User: The target is the transcriptional antiterminator Rof from Gammaproteobacteria.

Target sequence: MSSNDYQPISCDLHSEYELLAMHRKPVTVQYLDDQGAEQHFQGIIKDLVTRDGAEYMQLEGEDGTLEVRLDRIERVRKH

Starting minibinder: ESLEFFEELDLEEFEAFLRRFRERFRREREGPAFERFKRRFLRLLELFERVVEGKPEEWREAFKEFIEEIRRELRR

Modelled complex:
């Protein structure tokens, strides 16, 4: 799995995601999947991790878990 | 904005976050993307410094202890 096309997000945006993870409030994440289609996931941000040079958001919700690359996230909305 | 976010946290939640972030720091310290992680981390520290200025002493003490632990990790 190559992450060579990952485009790092800004430090300010990353800090917003870290703060959301700390707050542990439910969010809805709008993101693009591997097919380029828009998807939504409701849950709590569990962690931000780095793997193979790319950064990911890990979420846990009632419908399971999600791991999504930060540069594929279009919007994160707090509930 | 970011400071308003911290008004909703209590001390226990803040301390729990510092512990989780310390563990993340240890994971990233030896990783290939540490320089990027360090820049992101330093930016977040600026926010924390502003937050603890307006909080009771216990918040500043928790943050100070966290910073000392990070400094020890960097000296390894």
């Amino acid at each position: 799995m190559s992450s060579n096309d990952y485009q790092p997000i800004s430090c300010d945006l990353h800090s917003e995601y870290e703060l959301l993870a700390m707050h542990r409030k439910p969010v809805t994440v709008q993101y693009l999947d591997d097919q380029g289609a828009e998807q939504h996931f409701q849950g709590i941000i569990k962690d931000l991790v780095t793997r193979d040079g790319a950064e990911y958001m890990q979420l846990e919700g009632e419908d399971g878990t999600l791991e999504v690359r930060l540069d594929r996230i279009e919007r994160v909305r707090k509930h | 904005e970011s400071l308003e976010f911290f008004e909703e946290l209590d001390l226990e939640e803040f301390e729990a976050f510092l512990r989780r972030f310390r563990e993340r720091f240890r994971r990233e310290r030896e990783g290939p993307a540490f320089e990027r992680f360090k820049r992101r981390f330093l930016r977040l520290l600026e926010l924390f410094e502003r937050v603890v200025e307006g909080k009771p002493e216990e918040w500043r003490e928790a943050f100070k202890e966290f910073i000392e632990e990070i400094r020890r990790e960097l000296r390894r």

Advisor: All structures and binding effects discussed here are computed, not measured.

User: What happens to binding when the binder carries R40H?

Advisor: Binding is predicted to deteriorate. In binder helix 2, R40 forms a salt bridge with target E55, hydrogen-bonds to the backbone of target I9 and rests against target H14. Histidine is shorter and mostly neutral, so it probably cannot maintain that network. The variant has no reliable pose, and the starting design remains the parent.

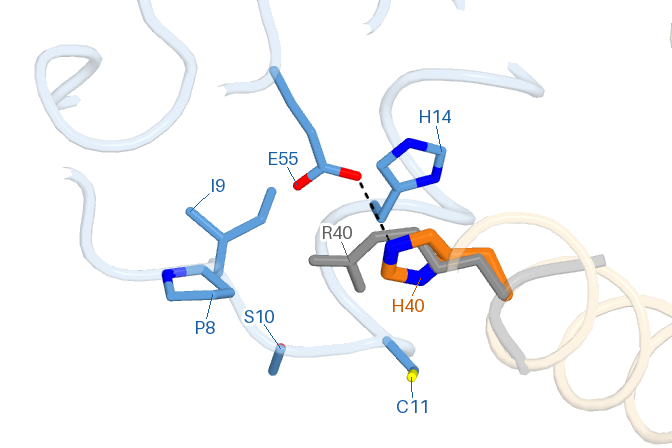
R40H, with the old side chain gray, the new one orange and target residues, including I9, H14 and E55, blue. Here and below, any dashes link polar atoms that lie close in one sampled model; a bond that most other predictions lack is treated as absent in the text.

User: Tell me what F14V does to affinity.

Advisor: It leaves predicted affinity about unchanged. F14, in binder helix 1, only grazes target M22, and valine makes no lasting contact. Packing of binder F6 on target M22 and binder R24 on target L48 also disappears, apparently at little cost. The parent stays.

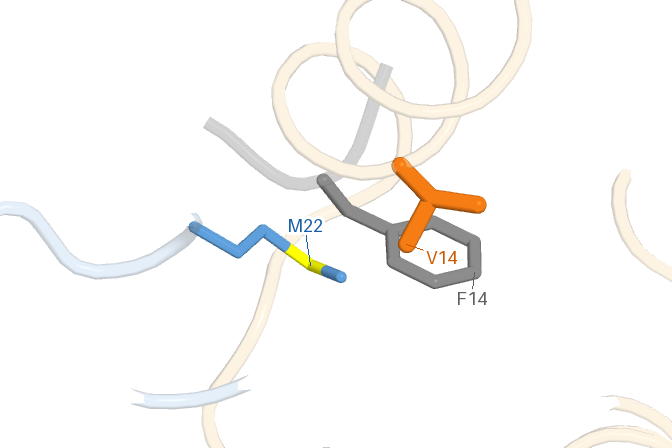
F14V beside target M22.

User: Is R36H predicted to strengthen or weaken binding?

Advisor: Neither; predicted binding stays about the same. R36, in binder helix 2, touches target P8, hydrogen-bonds to the target's G53 backbone and forms a salt bridge with its E55. Histidine hydrogen-bonds to E55, while binder R40 gains contacts with target I9 and S10, which may compensate. The substitution is not kept.

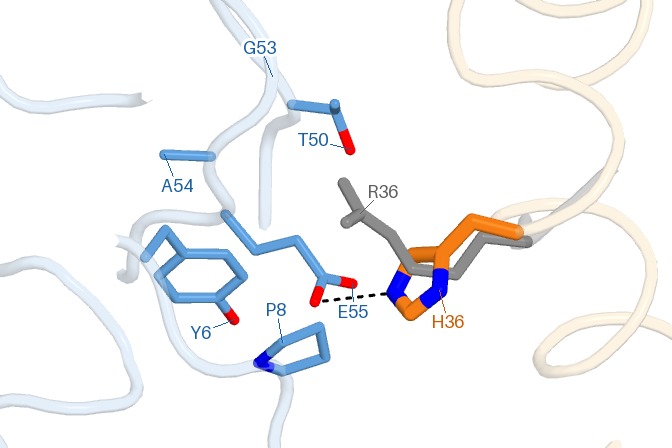
R36H near target P8, G53 and E55.

User: What happens with F6N, F14L and R40D together?

Advisor: Predicted binding deteriorates sharply, so the parent stays. No dependable pose emerges. In the parent, binder loop residue F6 covers target L19 and M22, while binder F14 contributes little contact. R40D would put a negative charge near target E55, a plausible penalty, though this trial does not isolate it.

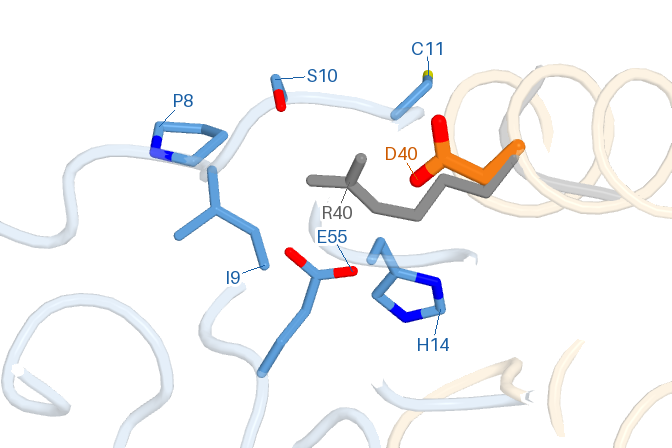
R40D laid onto the parent's pose, near target I9, H14 and E55.

User: Tell me what L9W, E28T and R40K do to affinity.

Advisor: They lower predicted affinity and are dropped. Binder loop residue L9 lies against target M22 and H23, and E28 in binder helix 1 hydrogen-bonds to target T50. Tryptophan may crowd its site, threonine may fall short, and lysine keeps arginine's charge without its broad hydrogen-bonding group. With the variant's pose uncertain, these remain guesses.

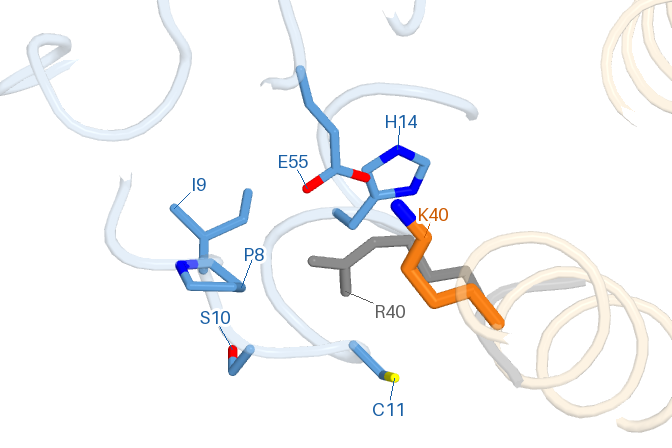
R40K laid onto the parent's pose, near target I9, H14 and E55.

User: Do R24Y, E28L and L47H strengthen or weaken binding?

Advisor: They are predicted to weaken it. In binder helix 1, they remove the charge that pairs with target E18 and the group that hydrogen-bonds to target T50. In helix 2, polar histidine replaces a leucine lying against target L19. Any of these could matter, and the variant cannot be placed reliably. The parent stands.

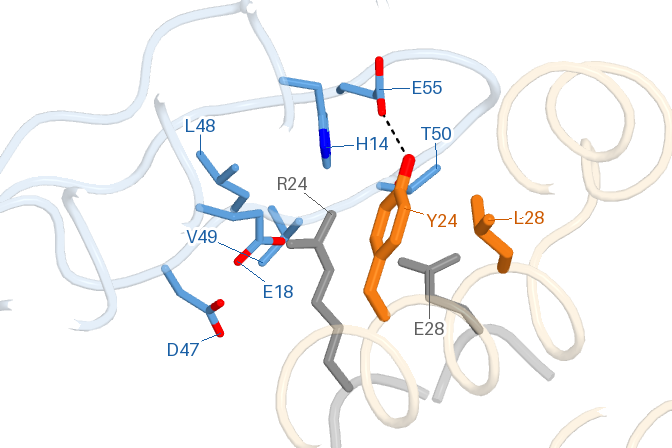
R24Y and E28L near target E18, L48 and T50.

User: What happens when the binder carries R24K alone?

Advisor: Binding is expected to improve. Lysine gives up arginine's packing on target L48 but keeps the hydrogen bond to that residue's backbone and the salt bridge with target E18. It adds a salt bridge with target D47, suggesting that its compact charged tip fits better between the acids. This variant becomes the parent.

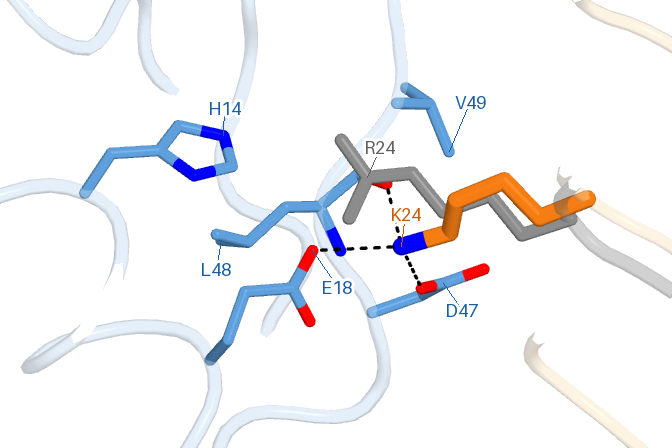
R24K near target E18, D47 and L48.

User: Tell me what F6N, F21M and L47I do to affinity.

Advisor: They raise predicted affinity and are carried forward. Binder I47 settles against target L19, which leucine only skims in this parent, so the branched shape may fit better. Binder N6 gives up phenylalanine's packing on target L19 and M22, and position 21 in helix 1 still just brushes target E18. No single substitution can be credited.

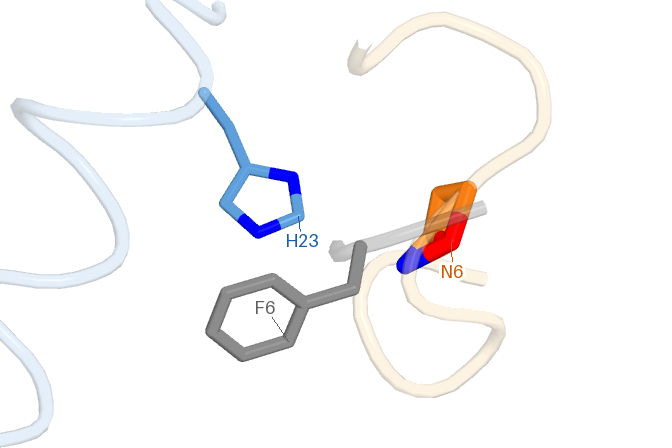
F6N near target H23, with the old binder laid onto the new pose.

User: Do F17L, R20K and L44T strengthen or weaken binding?

Advisor: They are predicted to weaken it greatly, so the parent stays. In its helix 1, F17 lies against target E18 and M22, and R20 pairs with target D47; in helix 2, L44 meets target S15 and E18. Smaller side chains may leave this patch poorly filled, but there is no trustworthy pose to confirm it.

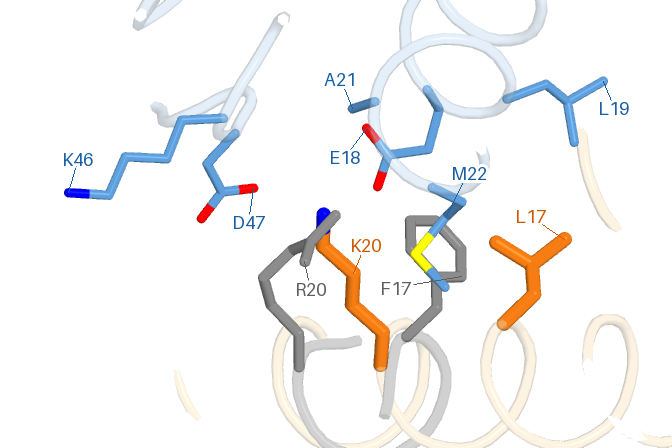
R20K and F17L near target E18, M22 and D47.

User: What happens with E1S and E7K?

Advisor: Predicted binding improves, making this the parent. Neither glutamate in the binder's opening loop holds a target contact, nor does K7. Binder S1 grazes target K78, and binder F5 gains packing there. The contacts explain little, although a less negative loop may suit the target's acidic surface.

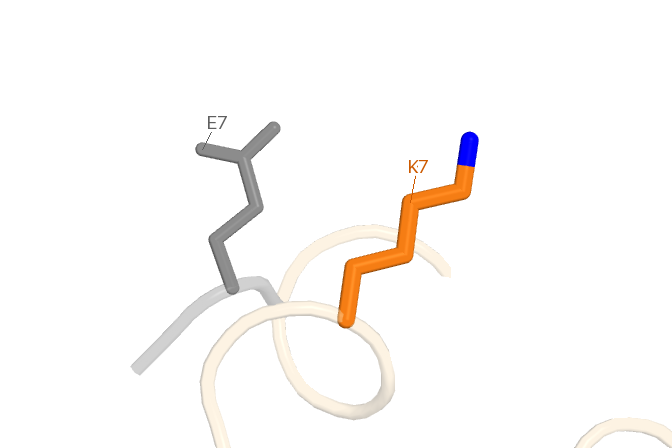
E7K, with the old binder laid onto the new pose and no target residue close enough to draw.

User: Tell me what D10S and R29Y do to affinity.

Advisor: They leave computed affinity about level. Neither binder position, 10 in the loop or 29 in helix 1, engages the target before or after. Binder F5 loses packing on target L20 and K78, and binder R43 on target C11, without an evident penalty. The parent is retained.

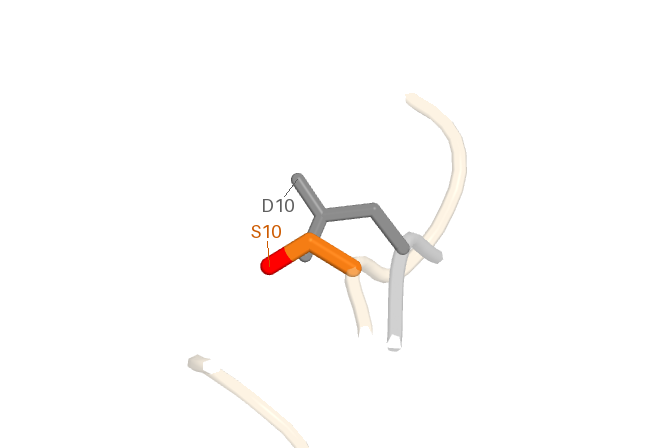
D10S, with no target residue close enough to draw.

User: Do F5A, F17M and L44I strengthen or weaken binding?

Advisor: They are predicted to strengthen it, and the variant becomes the parent. Alanine gives up F5's contacts with target L20, H23 and K78, and the pose shifts. Binder M17 spans target L19, M22 and H23, where phenylalanine meets E18 and M22. Binder I44 adds target L19 to its neighbours S15 and E18.

Binder S2 now hydrogen-bonds to target E16, and binder R20 to the target's M22 backbone, while backbone bonds to target G53 and I9 are lost. The gain may come from this overall reseating along the target helix.

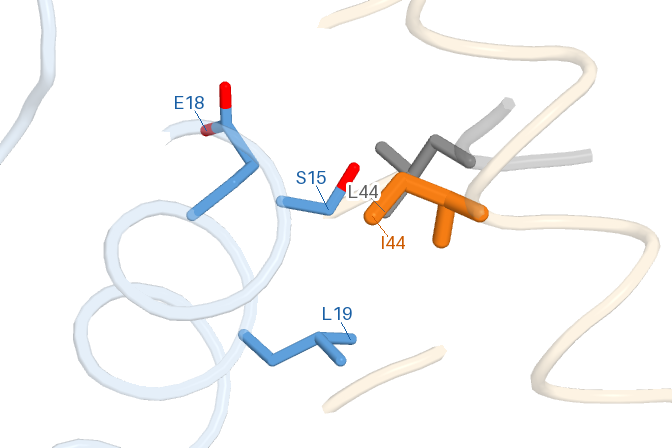
L44I near target S15, E18 and L19.

User: What happens with A5M and E46R?

Advisor: Binding is expected to deteriorate, so neither is kept. Unlike alanine, binder M5 reaches target L19, but binder L3 loses its place there and binder S2 loses its hydrogen bonds to target E16. Methionine may be displacing the loop. Position 46 in binder helix 2 has no stable contact either way.

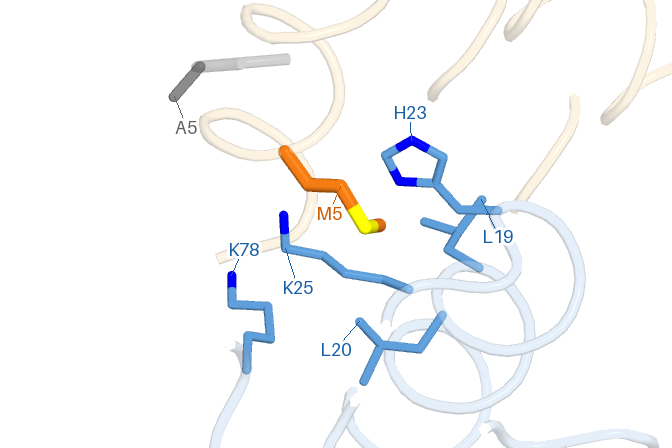
A5M near target L19, L20 and H23, with the old binder laid onto the new pose.

User: Tell me what S2A, A16R and M17F do to affinity.

Advisor: They lower predicted affinity. Binder A2 touches target L19 but loses serine's hydrogen bonds to target E16. Binder R16, replacing an uninvolved helix 1 alanine, brings positive charge near target R24. Binder F17 trades target L19 and H23 for E18, keeping M22. The pose shifts, and new loop hydrogen bonds to target H23 apparently fail to compensate. The parent stays.

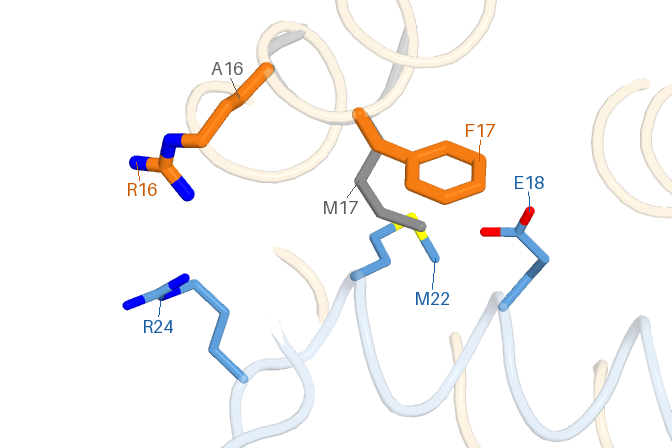
M17F and A16R near target E18, M22 and R24, with the old binder laid onto the new pose.

User: Does R40W strengthen or weaken binding?

Advisor: It is predicted to weaken it greatly and is dropped. Tryptophan lies against target C11, H14, S15 and E18, but loses arginine's salt bridge with target E55 and hydrogen bond to H14. Added packing seems a poor substitute for those polar interactions, whose importance R40H also suggests.

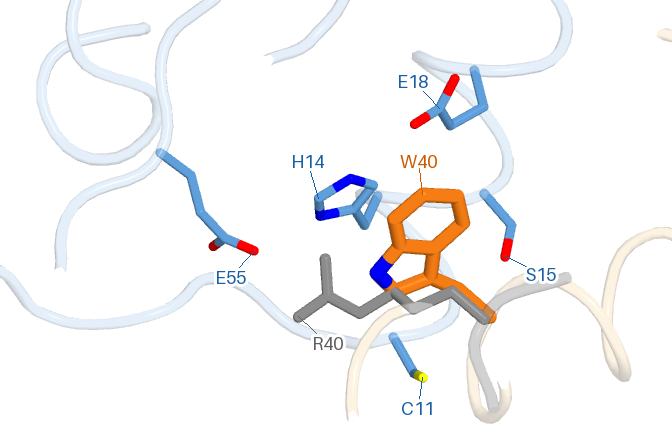
R40W near target H14, S15, E18 and E55.

User: What happens with S2R, L3Q and M21Y?

Advisor: Predicted binding deteriorates sharply, and the parent stands. The binder loop loses both S2's hydrogen bonds to target E16 and L3's packing on target L19. Binder Y21 keeps contact with target M22 and adds a hydrogen bond to target E18, but the pose shifts and binder M17 leaves target L19 and H23. A released loop, a bulky tyrosine or both could be responsible.

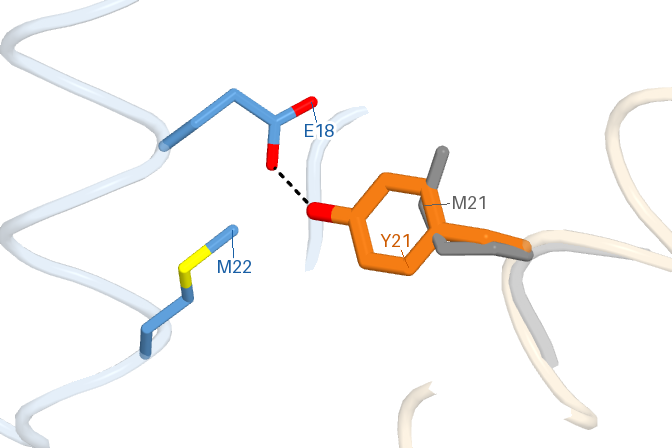
M21Y near target E18 and M22, with the old binder laid onto the new pose.

User: Which design is best overall?

Advisor: The one carrying E1S, F5A, F6N, E7K, F17M, F21M, R24K, L44I and L47I. It is predicted to bind far better than the start, with a confidently modelled interface.

Final sequence: SSLEANKELDLEEFEAMLRRMREKFRREREGPAFERFKRRFLRILEIFERVVEGKPEEWREAFKEFIEEIRRELRR

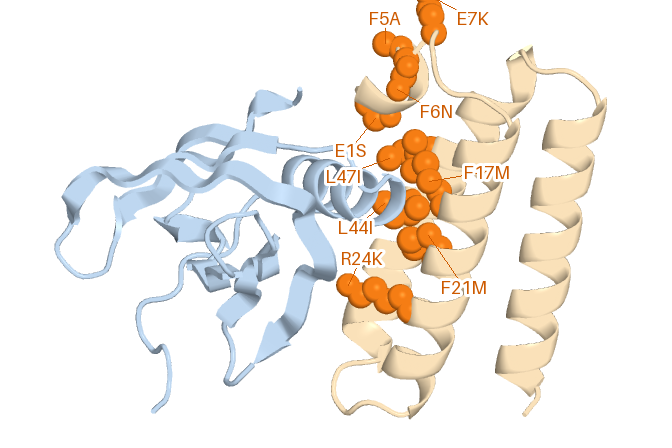
The final complex, with the target pale blue, the binder pale orange and side chains that differ from the start as orange spheres.

User: What does this target want from a binder?

Advisor: The predictions favor hydrophobic cover over target L19, M22 and H23, supplied by binder L3, L9, M17, M21, I44, I47 and F48. Flexible methionines and branched isoleucines appear to suit this patch, although they arrive in combined substitutions.

Around it, they favor specific polar partners: lysine at binder 24 for target E18 and D47, arginine at 40 for target H14 and E55, and probably serine at 2 for target E16. Only the first two are supported by single substitutions. Binder R27 and R43 add salt bridges to target D47 and D12, but are untested.

The predictions argue most clearly against replacing binder R40. More tentatively, they disfavor stripping the contacts of binder S2 and L3, enlarging A5 or M21 in the final pose, and adding positive charge beside target R24.